Interviewer: What surface does this minibinder cover on the NlpE-like protein from Leeuwenhoekiella?

The target is: MRLLLIFSIILIASGCKSDKVLELDKIEGFPTKMIGCSCYYAVSEEEFAAQKFIYLDKYGEAPGMINVAGDLIAVDPENKDLKNYQIQIEVEKEVQLDQELFHKEGILTVTAPDGAVFTTPIYGECGC

The 86-residue starting design is: QHFSYDIEEVAEKIVENNDLELMNEVLQELLKEAKEAKSYEELLKVRERMQYFAKQLAERGFPELEAPRQLLKVHNKIQKILEEKQ

Predicted structure:
């Protein structure tokens, strides 16, 4: 039983070791296409302070935004069609900083339609 | 328009002196202009100036976490005003 579990873990890890790595560029500054209350995520506190973001959305709703090879692409974080970019945010910490301002930390996973994956810790703030 | 200060000069002063208070004064003035805008076109010009201000702070390497936090709040408030007019 333990050998089968070890083999299963190894097989899962081998399957997750795709040679397809997704790379995302930073989103610099505050895009005009992000209307109203929204969330801005960076890979670290330092990058957030520098206005270098990795992912933006409307509290988990469209439009979401990522930068793929210099192209700012609109995504729908709720759309599960595998022909589209898939967005998963695992929120590990959420703190209210102000009446309409929230701080979030966690893990972002972005999966491209071809199965390439980008995963990063995130430092984010959402508000109005 | 009731302000004619040079965004680049103000941003330089904010960054050189680590002057969050001056940054917040500029942001409150931009928000006031957005709230008082008489047309959608005037509001778009205010947003453009806010975006340029944020860009100037980032290009100069203003490292304070409070800066993007306040920029986010004001940017989103201006975008909310835009949404309400359309």
């Amino acid at each position: 039983m333990r050998l089968l579990l070890i083999f299963s873990i190894i097989l899962i890890a081998s399957g997750c070791k795709s040679d397809k790595v997704l790379e995302l560029d930073k989103i610099e500054g505050f895009p005009t296409k992000m209307i109203g209350c929204s969330c801005y995520y960076a890979v670290s506190e330092e990058e957030f302070a520098a206005q270098k973001f990795i992912y933006l959305d409307k509290y988990g709703e469209a439009p979401g935004m990522i930068n793929v090879a210099g192209d700012l692409i609109a995504v729908d974080p709720e759309n599960k069609d595998l022909k589209n970019y898939q967005i998963q945010i695992e929120v590990e910490k959420e703190v209210q900083l102000d009446q309409e301002l929230f701080h979030k930390e966690g893990i972002l996973t972005v999966t491209a339609p071809d199965g390439a994956v980008f995963t990063t810790p995130i430092y984010g703030e959402c508000g109005c | 328009q009731h302000f004619s200060y040079d965004i680049e000069e103000v941003a330089e002063k904010i960054v050189e002196n680590n002057d969050l208070e001056l940054m917040n004064e500029v942001l409150q003035e931009l928000l006031k202009e957005a709230k008082e805008a008489k047309s959608y076109e005037e509001l778009l010009k205010v947003r453009e100036r806010m975006q340029y201000f944020a860009k100037q702070l980032a290009e100069r390497g203003f490292p304070e976490l409070e800066a993007p936090r306040q920029l986010l709040k004001v940017h989103n408030k201006i975008q909310k005003i835009l949404e309400e007019k359309q």

Designer: It covers a patch of strands, loops and a short helix, with the target's aromatic F30, Y40 and F48 near its acidic D98 and E125. The binder's fourth helix makes most of the contacts, supported by its third. All structures and outcomes here are computed, and none has been checked by experiment.

Interviewer: What happens with L57->N and R69->M in the binder?

Designer: They are predicted to be very harmful. R69 forms a salt bridge with target E125, which methionine cannot replace. L57 has no lasting target contact, so asparagine there might instead disturb the binder's own fold.

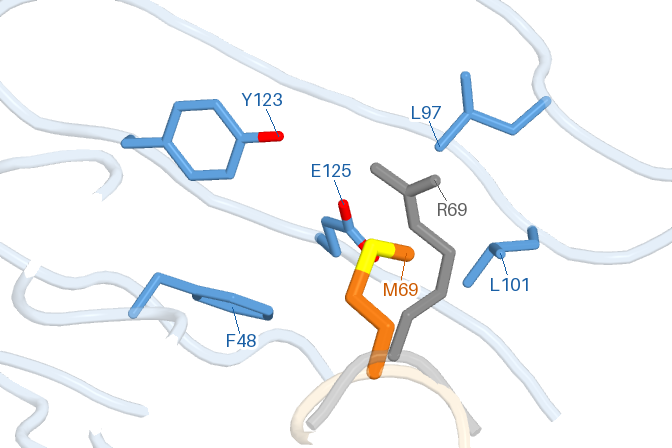
R69->M is overlaid on the earlier pose near target L97, L101 and E125, with the old side chain gray, the new one orange and target residues blue. Here and below, any dashes link polar atoms that lie close in one sampled model; some don't hold up in repeat predictions, and the text doesn't count them.

Interviewer: How about Q51->W with L72->P?

Designer: That is expected to hurt badly, again relative to the start. Binder Q51 hydrogen-bonds to the backbone of target F30, and L72 rests against target F30 and Y40. Proline probably disrupts the fourth helix, though tryptophan may share the blame.

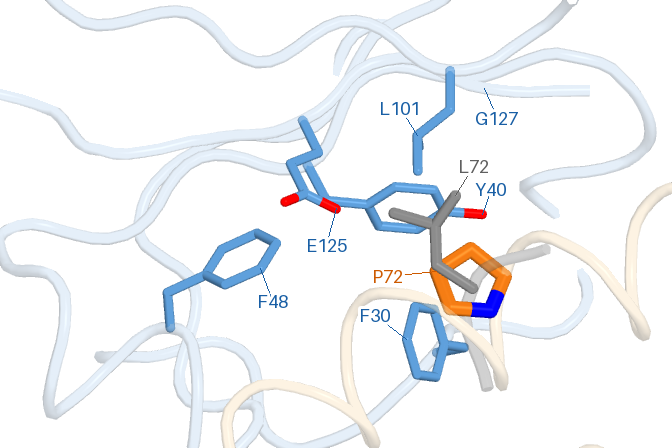
L72->P is shown with target F30, Y40 and F48.

Interviewer: And L65->H with K73->H?

Designer: The predicted effect is strongly negative. L65 lies against target F48, A49 and Y123, while K73 pairs with target D98. Histidine, polar and mostly uncharged, may be a poor substitute in either role.

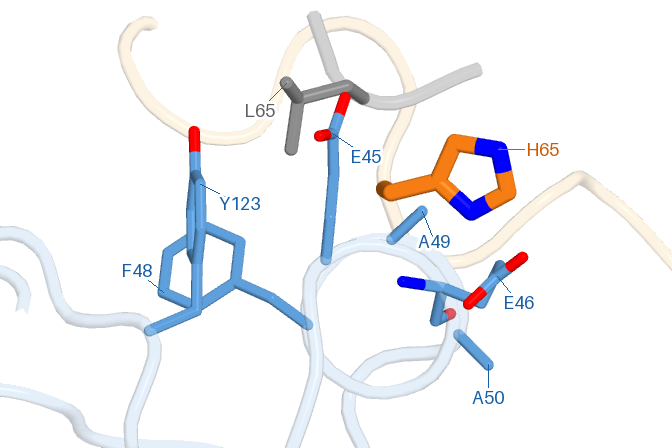
L65->H is overlaid on the earlier pose beside target F48, A49 and Y123.

Interviewer: What do R69->I and Q79->L do?

Designer: They are expected to hurt greatly. Hydrocarbon side chains can supply neither R69's salt bridge nor Q79's hydrogen bonds to the backbone of target T32 and M34, which may be why no reliable bound arrangement emerges.

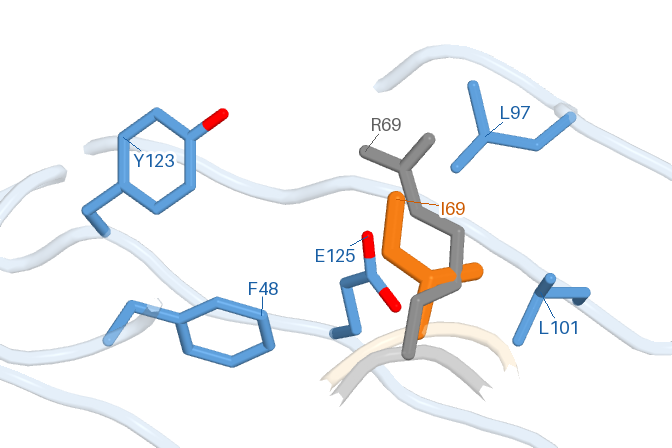
R69->I appears beside target L97, L101 and E125.

Interviewer: What about N76->Q with Q79->N?

Designer: This exchange is predicted to be harmful. Q76 still hydrogen-bonds to target S38 and G127, as N76 does, but the shorter N79 keeps only the bond to target M34. Binder L72, K73 and K77 also lose some packing, suggesting that the helix sits less snugly.

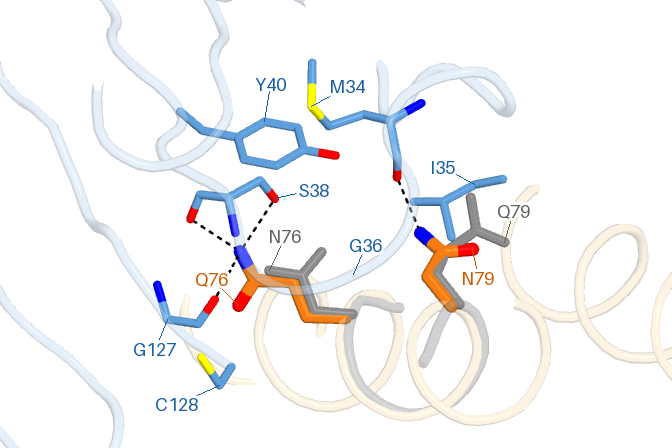
N76->Q and Q79->N are shown with target M34, S38 and G127.

Interviewer: And Q79->R with E83->R?

Designer: The predicted effect is negative. Both original residues touch target I35. Two long, positive side chains may fit that loop poorly, but the variant's placement is too uncertain to tell.

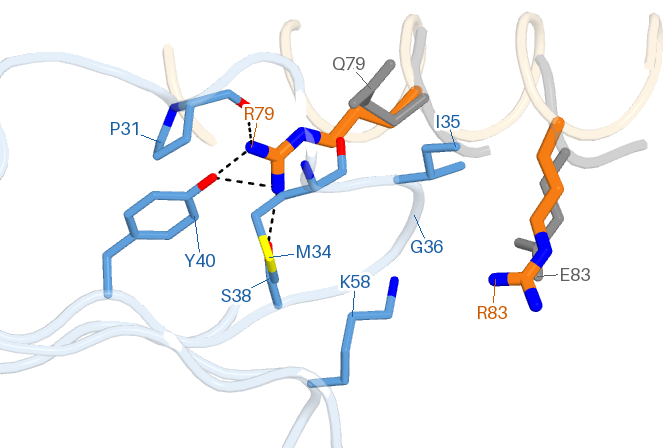
Q79->R and E83->R appear near target M34, I35 and K58.

Interviewer: How does the round with P68->I and L71->N go?

Designer: It is expected to hurt. Isoleucine keeps proline's contacts with target F48 and A49 and adds target F30 and Q51. However, N71 only grazes F30, which leucine covers, and binder R69 and K73 lose contact with target L101. Those losses may outweigh the gain.

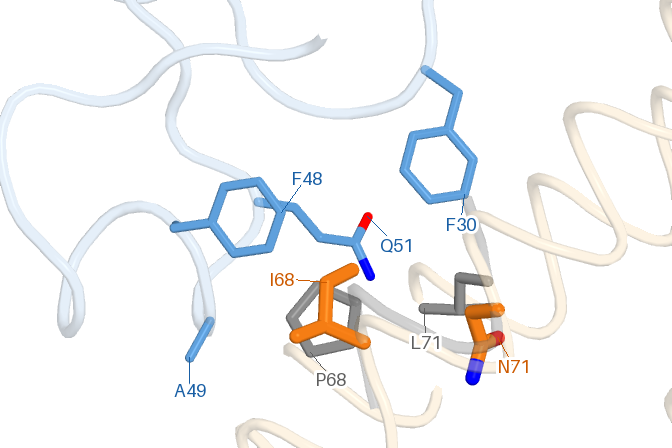
P68->I and L71->N are drawn with target F30, F48, A49 and Q51.

Interviewer: Suppose the edits are R69->Y and Q79->Y?

Designer: They are predicted to be highly harmful. Tyrosine lacks the charge to pair with target E125, and its rigid ring may not fit where Q79 meets the target backbone.

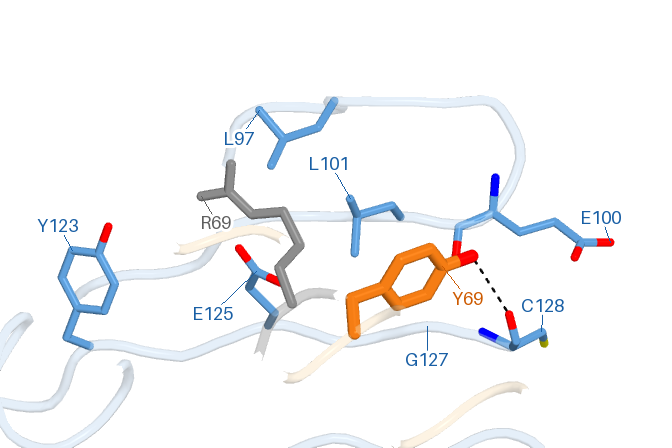
R69->Y is shown among target L97, L101 and E125.

Interviewer: What comes of L65->K with K73->N?

Designer: The pair is predicted to be harmless, with no clear benefit. Most of L65's packing disappears, as does the salt bridge to target D98, but binder K80 now touches target C37 and pairs with target E100, perhaps compensating. The start remains the best design so far.

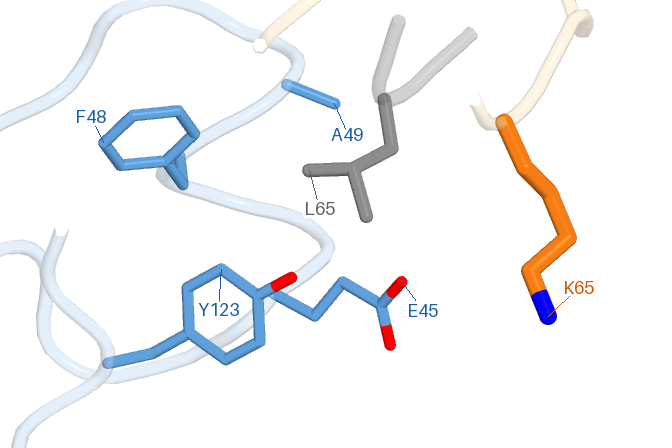
L65->K appears with target E45, F48, A49 and Y123.

Interviewer: And Q51->E with L57->P?

Designer: The predicted effect is severely negative. Glutamate lacks the amide with which binder Q51 can donate a hydrogen bond to target F30's backbone. Proline may also break the third helix, even at a position without steady target contact.

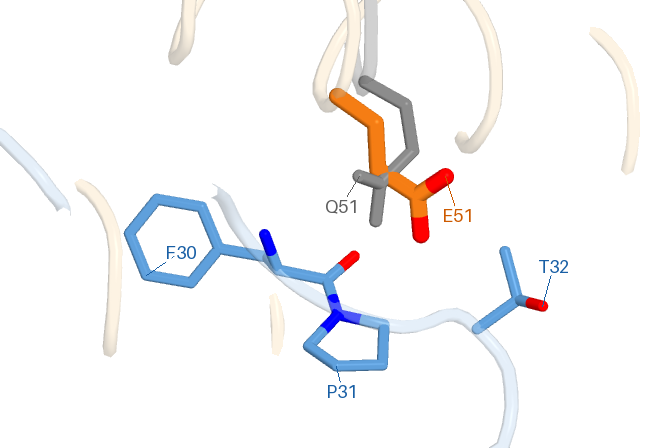
Q51->E is overlaid on the earlier pose near target F30, P31 and T32.

Interviewer: How do A54->S and N76->D fare?

Designer: They are expected to hurt. A54 sits against target F30, where a hydroxyl may be unwelcome. Aspartate brings a charge and removes a hydrogen-bond donor where N76 meets target S38 and G127. The new contacts cannot be placed reliably.

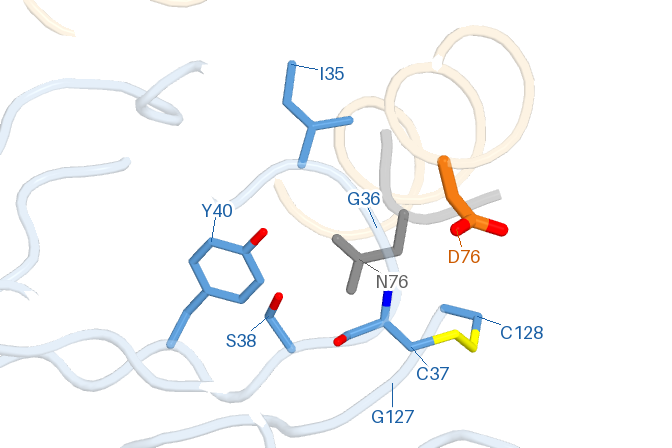
N76->D is shown with target S38, G127 and C128.

Interviewer: What about L71->R and L72->T?

Designer: These are predicted to be very harmful. Both leucines cover target F30, and L72 also reaches target Y40. A charged residue and a short polar one probably leave those rings without a good nonpolar partner.

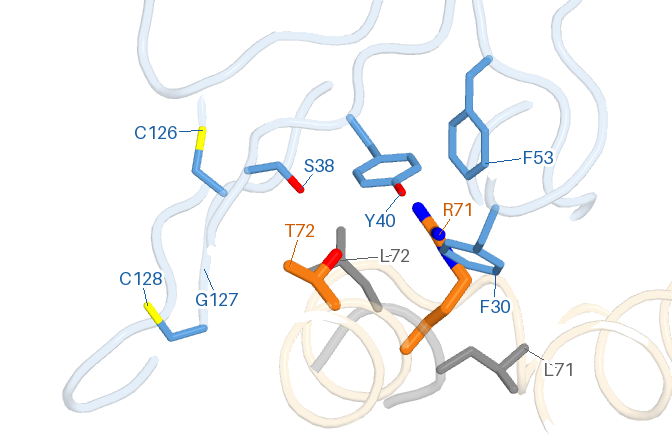
L71->R and L72->T are overlaid on the earlier pose by target F30 and Y40.

Interviewer: And A58->H with Q79->H?

Designer: The predicted effect is large and negative. Histidine may crowd target Q51, which the small A58 touches, or fail to reproduce Q79's hydrogen bonds. This round cannot separate the two.

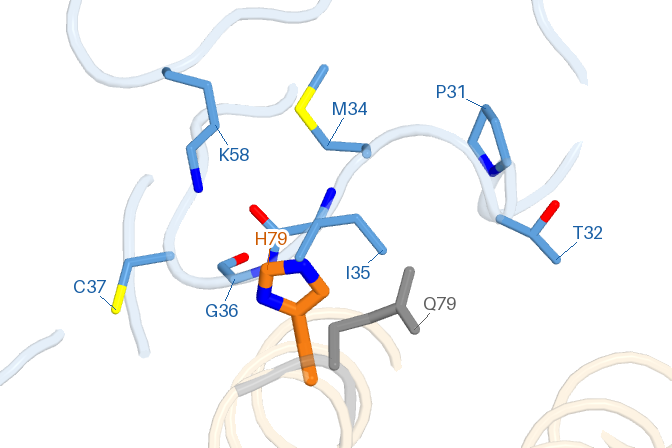
Q79->H is overlaid on the earlier pose beside target T32, M34 and I35.

Interviewer: What follows from R69->S and E83->R?

Designer: They are expected to hurt considerably. Serine has neither arginine's charge for target E125 nor its reach toward target L97 and L101. The charge reversal beside target I35 may contribute too.

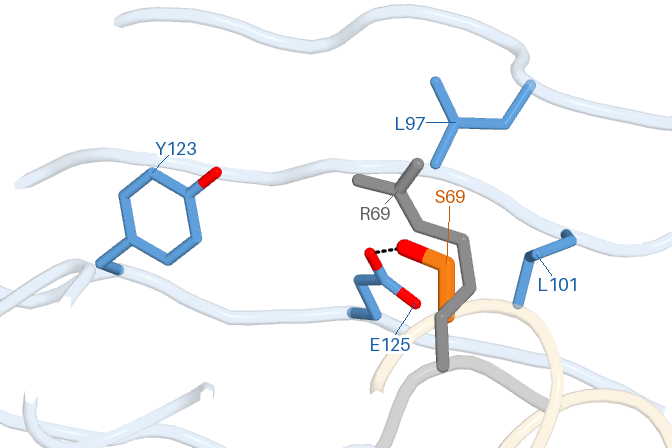
R69->S appears with target L97, L101 and E125.

Interviewer: How about Q51->H with E64->H?

Designer: That pair is predicted to be strongly harmful. E64 lies in a loop with no consistent target contact. Histidine at 51 might lose the bond to target F30, but the contacts do not explain so large an effect.

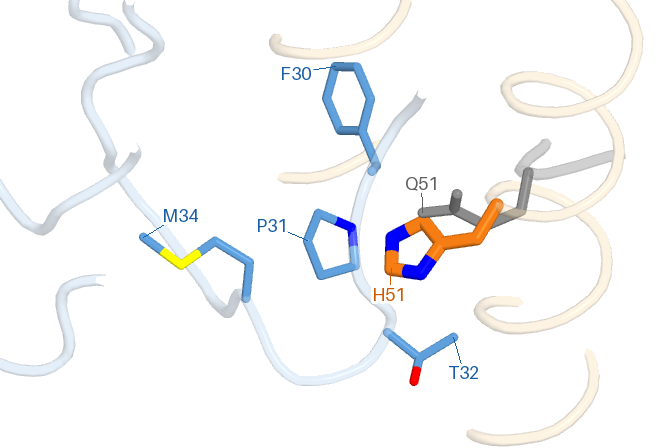
Q51->H is drawn near target F30, P31 and T32.

Interviewer: And L65->E with K73->H?

Designer: The predicted effect is sharply negative, so the start is still the best design so far. Glutamate replaces a leucine that touches target F48 and the acidic E45, which could repel it. Histidine probably also weakens the pairing with target D98.

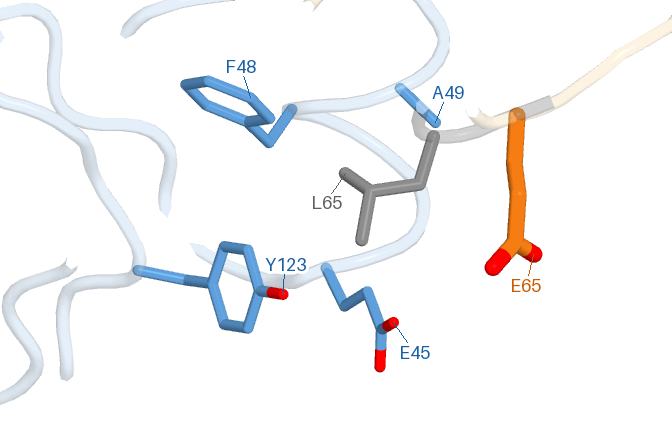
L65->E is shown beside target E45, F48 and A49.

Interviewer: What happens with P68->L and N76->F?

Designer: They are predicted to be very helpful, and both are carried forward. L68 extends proline's contacts with target F48 and A49 to target F30, Q51 and F53, and may suit the helix better. F76 trades asparagine's hydrogen bonds for broad packing across target S38, Y40, L101 and C126 through C128. Binder H75 also gains a hydrogen bond to target Y40. Fuller nonpolar coverage is a plausible reason, though neither edit is tested alone.

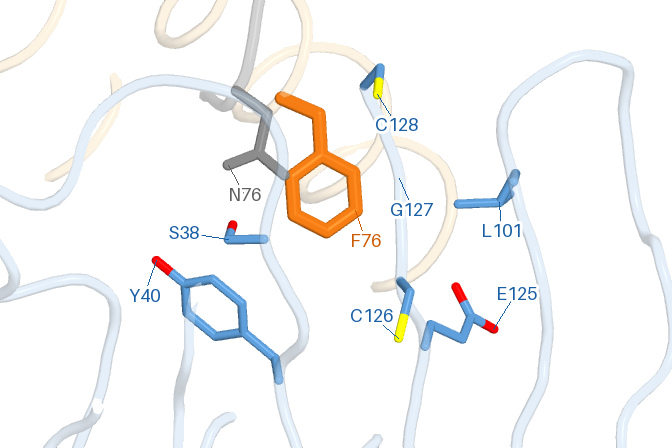
N76->F appears among target S38, Y40, L101 and C128.

Interviewer: On that design, what do G61->E and Q79->T do?

Designer: They are expected to help, and both join the best design so far. In the preceding design, Q79 hydrogen-bonds to the backbone of target M34 and G36. Threonine gives up M34 but bonds to G36 and stays against target I35. Position 61 makes no steady target contact before or after, although nearby binder P63 gains one with target A49. The contacts leave the gain largely unexplained.

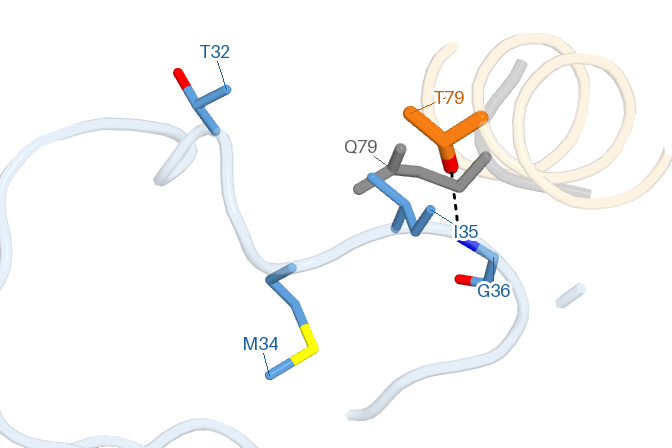
Q79->T is shown with target M34, I35 and G36.

Interviewer: And A54->W with E83->Y?

Designer: Against the best design so far, they are predicted to be very harmful. W54 still touches target F30 but loses alanine's backbone hydrogen bond to target Q51. Y83 keeps glutamate's packing against target I35 and G36 but loses its salt bridge to target K58. Binder Q51's hydrogen bond and P63's contacts vanish too, perhaps because the added bulk shifts the binder.

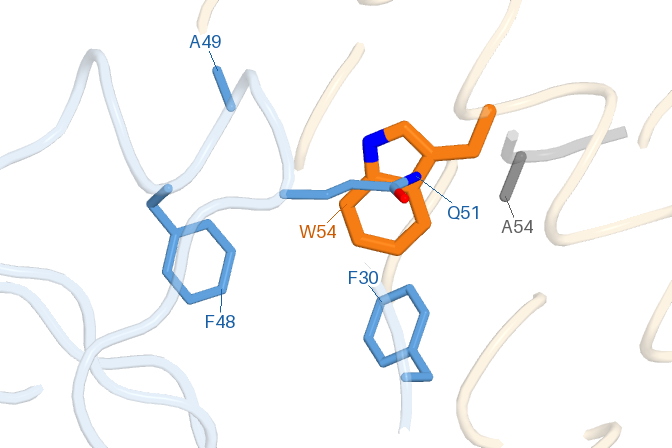
A54->W is drawn with target F30, F48, A49 and Q51.

Interviewer: Which design comes out best overall?

Designer: The one carrying G61->E, P68->L, N76->F and Q79->T, whose combined predicted effect is strongly positive and whose interface is modelled with confidence.

Its sequence is: QHFSYDIEEVAEKIVENNDLELMNEVLQELLKEAKEAKSYEELLKVRERMQYFAKQLAEREFPELEALRQLLKVHFKITKILEEKQ

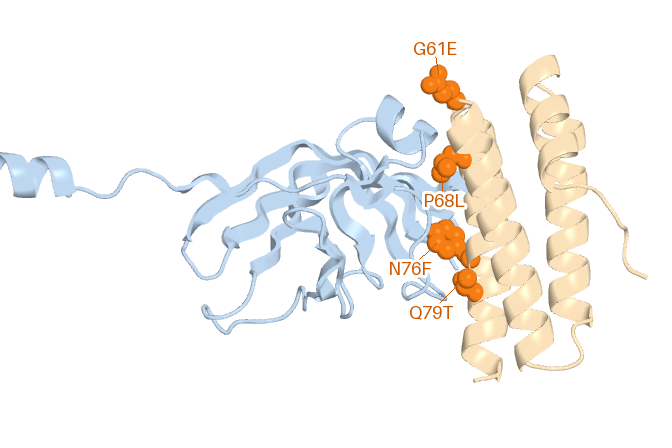
The final complex shows the target in pale blue and the binder in pale orange, with side chains changed from the start as orange spheres.

Interviewer: So what does this target want from a binder?

Designer: The predictions favor a nonpolar helical face: leucines at binder positions 68, 71 and 72 over target F30, Y40 and F48, and phenylalanine at 76 across the neighboring strands. Around that, they favor binder R69 and E83 opposite target E125 and K58, hydrogen bonds from binder Q51 and H75, compact threonine at 79, and small alanines at 54 and 58. Binder L65 and K73 appear replaceable, but only the lysine and asparagine pair is tolerated among those tried.

They disfavor proline at 57 or 72, polar replacements at 71 and 72, loss of the arginine at 69, and rings or arginine at 79. Because the edits come in pairs, each single-position preference remains an inference.